The target was subunit IIA of a PTS sugar transporter from Anaerococcus. Its binding site combined a largely hydrophobic patch of strands with neighbouring loops and helices that also carried polar and charged side chains.

Target sequence: MSIIDDIKNIFTKEDKIFYAPIEGQISDIKNCNDLIFSEQIVGPGALIIADEGKVYAPCDGKVTMVAHGNHAVVVSTKRGIKVLVHVGIGTVDLEGKYFKPLVSSGQEVKKGDALLEFDLDAIREAGYSLESPIVITNPTIKKINLVETENVEVGDELFSL

Starting minibinder, 79 residues long: FNIYKIIEELALEKVKEKLKERGKGDAPPETVAQLGYDLKYFFILNYPKDVEKIKDVEEAKKIIKEKLAELSDEVLENG

A model of the two together, with the target as the first chain:
């Protein structure tokens, strides 16, 4: 295998691997309490039950959307792969309470950059689940390859395309 | 009726309308499709309860069209 092929393979692999944006326990997205995620209406992905109150970029790219309530963010890679990170279920009803955005739409980010903070204990005490879907929203991408580990730290591989 | 399919169709219609208004009515089909999905997801992220409680198709379409119009400029500027 040539040196050029090795370089090409390294870059292709990085465009296909996405890293855990939240520390916590991995669960099957089909277990999610919200049918929009559990039936993959938004797209394929993973569920992380958050155990720390901070979200980091799962890849290099640009922030293309921050939900008005700051509970969700989308990062798009240079190749146009879009990753939605959604904190908790039903947290749109908090209308931004307990969430602090650290980035704006249009901002360039690197893998591991902080994107938003949330008060995990306050959200849990208010009665919300911290099941947090991490989803690929491109209409042509139908499946992902989830890691087999039970827990992740920020920066661990979460899934690949 | 399938509410998420209705959202998808109306979002695509709105994207096409906005692109034409901006002089980009001949945008590539795959670009138009992706923008439609972006607008659909932005709607769903911000208004899930409005979707869940609607039982009348024509009422649903009216509400969805109004909310998609509110969101569309933001999606097109950042997508």
């Amino acid at each position: 295998m040539s040196i050029i092929d090795d370089i090409k393979n390294i870059f292709t692999k990085e465009d296909k691997i996405f890293y855990a944006p939240i520390e916590g326990q991995i669960s099957d997205i089909k277990n999610c309490n919200d049918l929009i995620f559990s039936e993959q209406i938004v797209g394929p992905g993973a569920l992380i039950i958050a155990d720390e109150g901070k979200v980091y970029a799962p890849c290099d790219g640009k922030v293309t959307m921050v939900a008005h309530g700051n509970h969700a963010v989308v990062v798009s890679t240079k190749r146009g792969i879009k990753v939605l990170v959604h904190v908790g279920i039903g947290t749109v009803d908090l209308e931004g309470k307990y969430f602090k955005p650290l980035v704006s739409s249009g901002q360039e980010v690197k893998k591991g950059d902080a994107l938003l903070e949330f008060d995990l204990d306050a959200i849990r005490e208010a009665g919300y689940s911290l099941e947090s879907p991490i989803v690929i929203t491109n209409p042509t991408i139908k499946k992902i390859n989830l890691v087999e580990t039970e827990n992740v730290e920020v920066g661990d591989e979460l899934f690949s395309l | 009726f399938n509410i998420y399919k209705i959202i998808e169709e109306l979002a695509l219609e709105k994207v096409k309308e906005k692109l034409k208004e901006r002089g980009k009515g001949d945008a590539p089909p795959e670009t138009v499709a992706q923008l439609g999905y972006d607008l659909k997801y932005f709607f769903i992220l911000n208004y899930p309860k409005d979707v869940e409680k609607i039982k009348d198709v024509e009422e649903a379409k009216k509400i969805i069209k109004e909310k998609l119009a509110e969101l569309s400029d933001e999606v097109l500027e950042n997508g």

The binder's second helix supplied most of the interface, with smaller contributions from its first and third. All structures and outcomes here were computed predictions, and none was measured in a laboratory. Each candidate was compared with the working design, the best binder up to that point, and its mutations were carried forward only where stated.

The first candidate changed leucine 71 to valine in the binder's third helix, where the leucine only grazed target His68. The mutation was predicted to be tolerated, with little net effect. Valine also just brushed His68, suggesting that this peripheral side chain contributed little in either form.

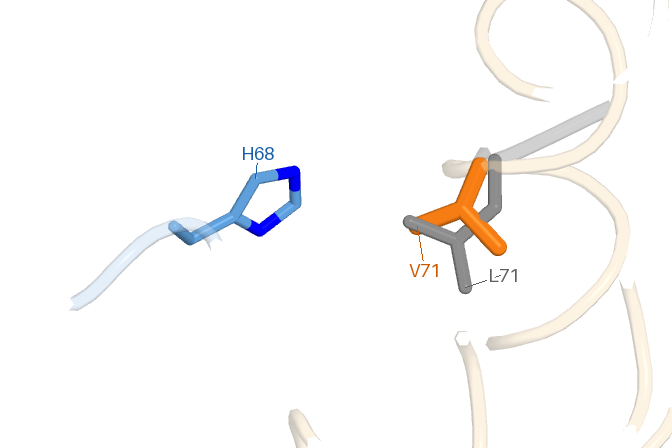
Leucine 71 to valine near target His68, with the old side chain gray, the new one orange and the target blue. Each close-up shows one of several predicted models, with close polar atoms joined by dashes; a bond that most other predictions lack is treated as absent in the text.

The next candidate combined tyrosine 37 to lysine with phenylalanine 42 to isoleucine. These second-helix rings had rested on target Pro139 and on target Met65 and His68, respectively. The pair was predicted to be severely damaging, and the binder could no longer be placed reliably. Lost aromatic packing was a plausible cause, though neither mutation could be blamed alone.

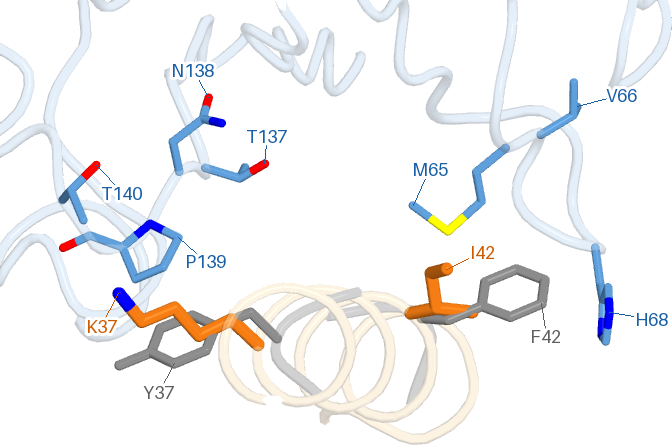
Tyrosine 37 to lysine and phenylalanine 42 to isoleucine, overlaid on the earlier pose near target Met65, His68 and Pro139.

A single mutation, tyrosine 37 to tryptophan, again replaced the ring lying against target Pro139. It was predicted to be strongly advantageous and entered the working design. Tryptophan kept that contact, extended onto target Val42 and Thr137, and hydrogen-bonded to Thr137 and the Val42 backbone. The broader indole probably covered these loops more fully while offering them a polar partner.

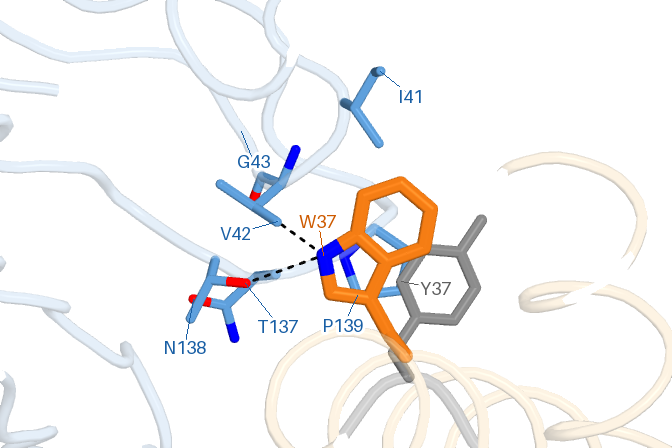
Tyrosine 37 to tryptophan among target Val42, Thr137 and Pro139.

Asparagine 46 to leucine came with glutamate 74 to serine. Both original residues hydrogen-bonded to target His68, the second-helix asparagine through that residue's backbone and the glutamate from the third helix. This combination was predicted to be very damaging. No dependable complex emerged, perhaps because leucine's side chain could form no hydrogen bond and serine had less reach.

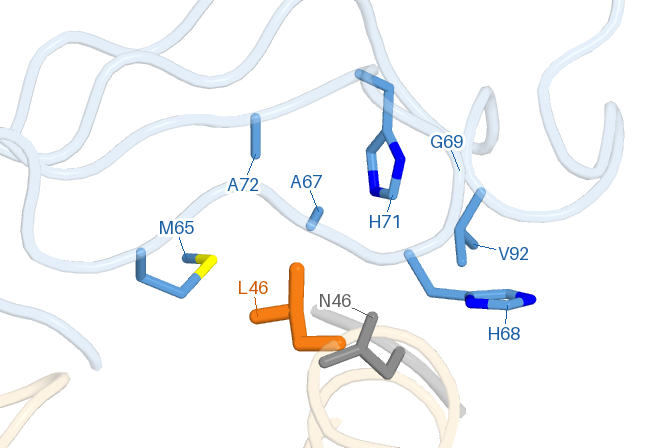
Asparagine 46 to leucine beside target His68, Gly69 and His71.

Another candidate joined tyrosine 41 to tryptophan with glutamate 74 to arginine. The tyrosine, on the second helix, lay against target Val42, Met65, Val74 and Thr137, while the glutamate bonded to target His68. Together they were predicted to be highly damaging, leaving the binding geometry uncertain. Crowding by the larger ring or the reversal of charge could have been responsible.

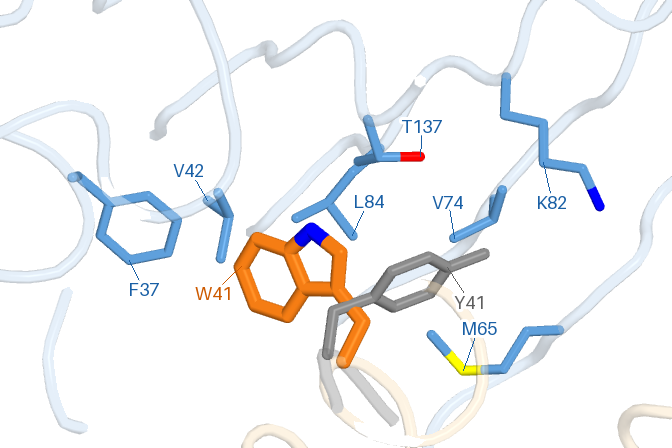
Tyrosine 41 to tryptophan near target Val42, Met65, Val74 and Thr137.

Aspartate 38 to glutamate and asparagine 46 to tryptophan altered two polar contacts of the second helix, a salt bridge to target Lys82 and the bond to the backbone of target His68. The result was predicted to be severely damaging. With no trustworthy arrangement to inspect, one could only suspect that larger side chains fitted these contacts poorly.

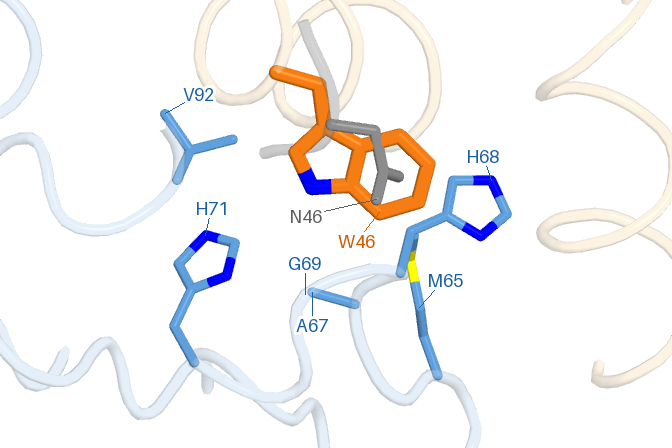
Asparagine 46 to tryptophan near target Ala67, His68 and His71.

Proline 48 to isoleucine was paired with glycine 79 to asparagine. The proline, on the second helix, scarcely reached target Val92 and Asp93, and the terminal glycine skimmed target Lys82. Predicted to be advantageous together, both mutations joined the working design. Isoleucine settled against target Ile36, and asparagine hydrogen-bonded to target Thr64 and Lys82. The gain could have come from either newly engaged position, or both.

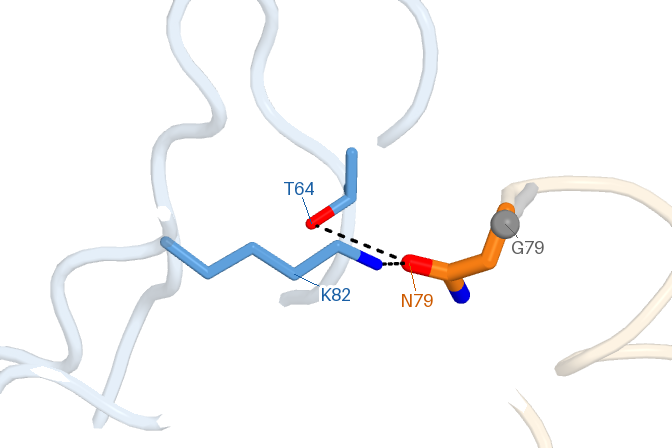
Glycine 79 to asparagine with target Thr64 and Lys82.

Tryptophan 37 to methionine put a flexible chain where the indole had covered target Val42, Thr137 and Pro139. This was predicted to be strongly damaging. Methionine retained only the Pro139 contact, and binder Gln34 and Lys40 lost hydrogen bonds to the target backbone. Hydrophobicity alone apparently could not replace a broad, rigid ring.

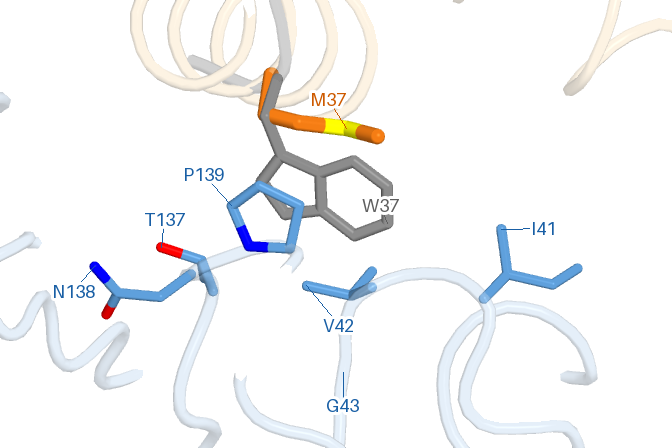
Tryptophan 37 to methionine near target Val42, Thr137 and Pro139.

Aspartate 38 to glutamate was then tried alone, lengthening the partner of target Lys82 by one carbon. It was predicted to be very damaging, although the salt bridge survived. Binder Trp37 exchanged its hydrogen bond to target Thr137 for one to the backbone of target Val42, but the contacts did not explain so large a penalty.

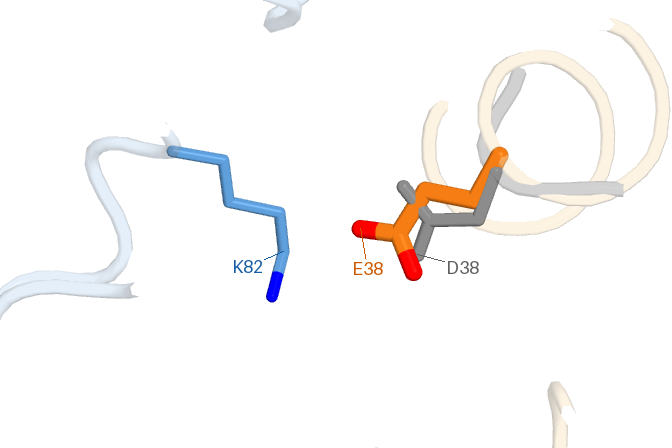
Aspartate 38 to glutamate opposite target Lys82.

The following candidate carried aspartate 38 to isoleucine and tyrosine 41 to histidine. The aspartate had paired with target Lys82, and the tyrosine had touched target Val42, Val74 and Thr137. The double mutation was predicted to be heavily damaging, and no convincing bound position was found. Losing the charge pair, or placing a more polar ring on a hydrophobic surface, may have been the cause.

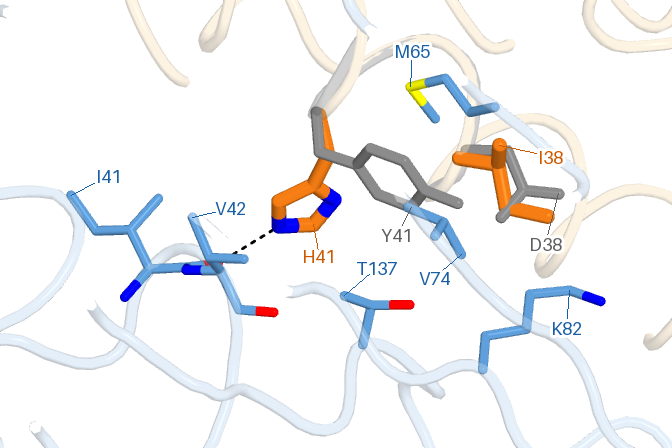
Aspartate 38 to isoleucine and tyrosine 41 to histidine near target Val42, Lys82 and Thr137.

Glutamine 34 to methionine replaced a second-helix amide that leaned on target Lys82 and hydrogen-bonded to target Asn138 and the Thr137 backbone. The exchange was predicted to be severely damaging. Methionine touched target Lys82 and Pro139 without those bonds, and binder Trp37 lost contact with target Val42 and Thr137. The glutamine thus seemed to help seat the tryptophan.

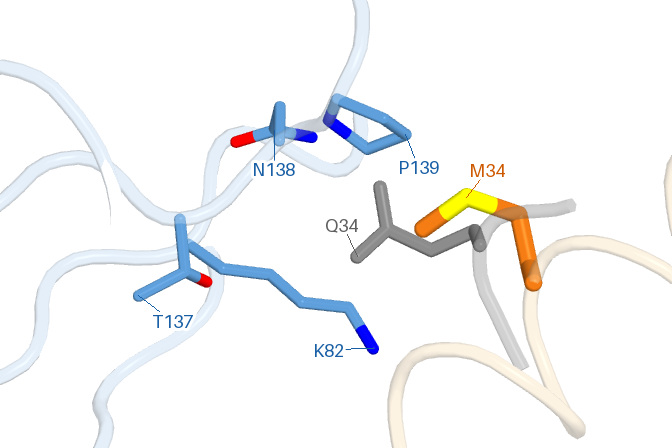
Glutamine 34 to methionine among target Lys82, Thr137, Asn138 and Pro139.

Alanine 33 to glutamate and phenylalanine 42 to lysine added two charges to the second helix, where alanine had grazed target Pro139 and phenylalanine had covered target Met65. This candidate was predicted to be damaging. The new side chains met the same partners, but binder Gln34 and Trp37 each lost a contact with target Thr137. Charged groups may have suited these nonpolar partners less well.

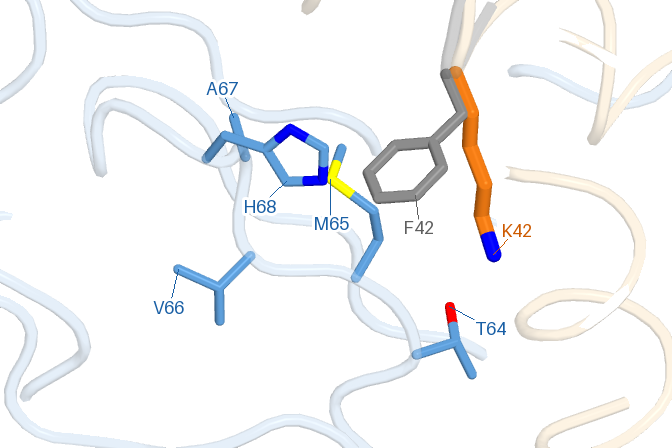
Phenylalanine 42 to lysine near target Met65 and His68.

Phenylalanine 42 to histidine accompanied isoleucine 44 to phenylalanine, at second-helix positions facing target Met65 and Ile36, respectively. The two were predicted to be tolerated, without a clear gain. Histidine stayed on Met65, while the new phenylalanine spanned target Ile36, Ile41 and Val42. Either the extra packing added little or the two effects cancelled.

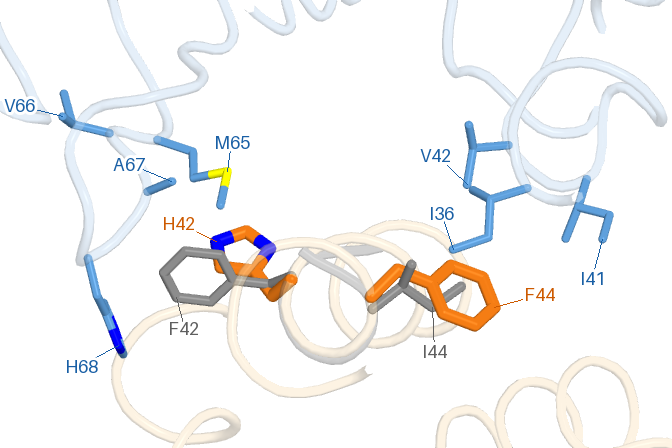
Phenylalanine 42 to histidine and isoleucine 44 to phenylalanine with target Ile36, Ile41, Val42 and Met65.

Tyrosine 41 to valine and glutamate 74 to aspartate shortened two side chains, one touching target Val42, Val74 and Thr137 and the other bonded to target His68. The pair was predicted to be advantageous and passed into the working design. Valine still met target Val42 and Thr137, the new aspartate had no lasting partner, and binder Asp38 gained contact with target Met65. A compact residue at position 41 may have let the helix sit better, although its effect was not isolated.

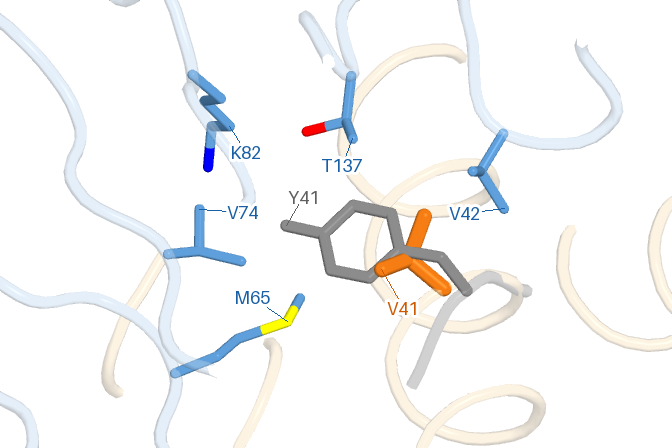
Tyrosine 41 to valine near target Val42, Met65 and Thr137.

Alanine 33 to arginine extended a side chain that hardly reached target Pro139. It was predicted to be tolerated, leaving the design about level. Arginine lay against Pro139 but also approached target Lys142, so repulsion between like charges may have offset the packing.

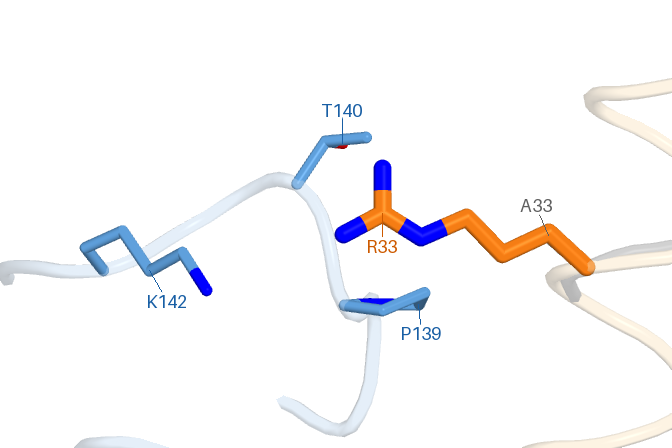
Alanine 33 to arginine beside target Pro139 and Lys142.

Aspartate 38 to tyrosine and lysine 49 to histidine changed second-helix residues that formed salt bridges with target Lys82 and Glu95, respectively. Their joint effect was predicted to be damaging. Tyrosine rested on target Met65 and Lys82 and histidine on target Val92, but both bridges vanished, along with the hydrogen bonds of binder Gln34. Packing apparently did not repay these polar losses.

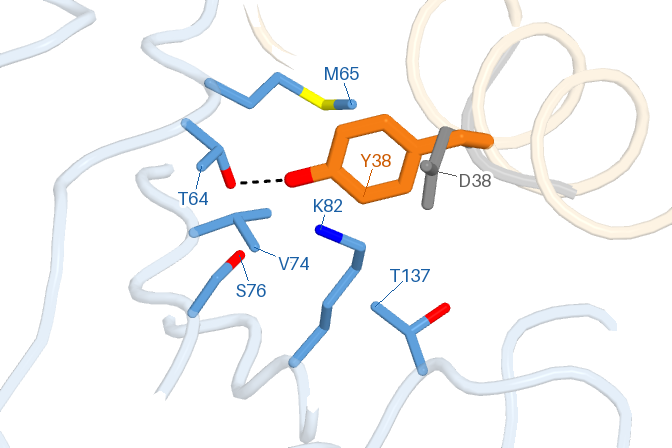
Aspartate 38 to tyrosine near target Met65 and Lys82.

Tyrosine 47 to phenylalanine was combined with aspartate 74 to glutamate. The second-helix tyrosine had only brushed target His68, and the aspartate had no regular contact. This candidate was predicted to be tolerated, neither better nor worse overall. Phenylalanine found no steady partner, while glutamate restored the hydrogen bond to His68, suggesting that this bond mattered little.

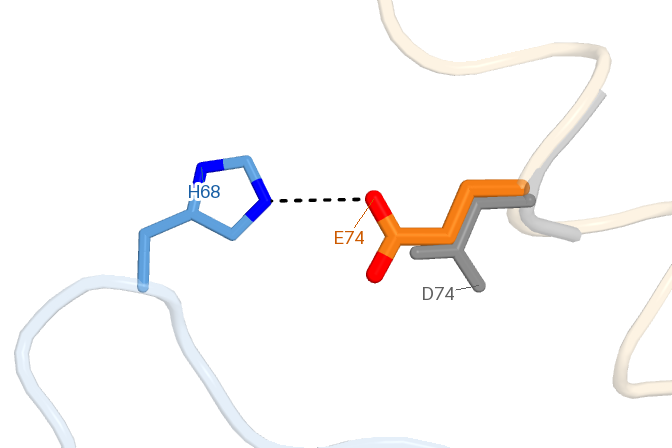
Aspartate 74 to glutamate beside target His68.

The best design overall was therefore the one carrying tyrosine 37 to tryptophan, tyrosine 41 to valine, proline 48 to isoleucine, glutamate 74 to aspartate and glycine 79 to asparagine. It was predicted to be far better than the start, with a confidently modelled interface.

Its sequence: FNIYKIIEELALEKVKEKLKERGKGDAPPETVAQLGWDLKVFFILNYIKDVEKIKDVEEAKKIIKEKLAELSDDVLENN

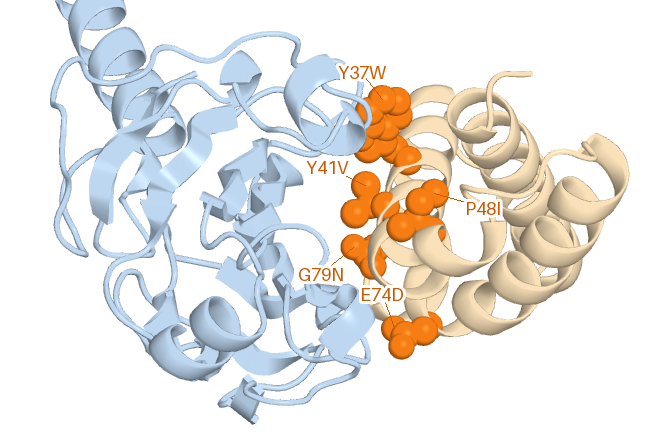
The final complex, with the target pale blue, the binder pale orange and side chains that differ from the start as orange spheres.

The predictions favored an interface carried by the binder's second helix. Single mutations gave the clearest evidence: a hydrogen-bonding glutamine at 34 for target Thr137 and Asn138, a broad tryptophan at 37 across target Val42, Thr137 and Pro139, and a short aspartate at 38 opposite target Lys82. Paired mutations pointed more tentatively to a compact hydrophobic residue at binder position 41, a ring at 42, isoleucine at 48 against target Ile36, and asparagines at 46 and 79 for hydrogen bonds.

The predictions disfavored methionine at binder positions 34 and 37 and any tested replacement of Asp38, even glutamate. Combinations that enlarged the ring at 41, put lysine at 42 or removed the amide at 46 also fared poorly.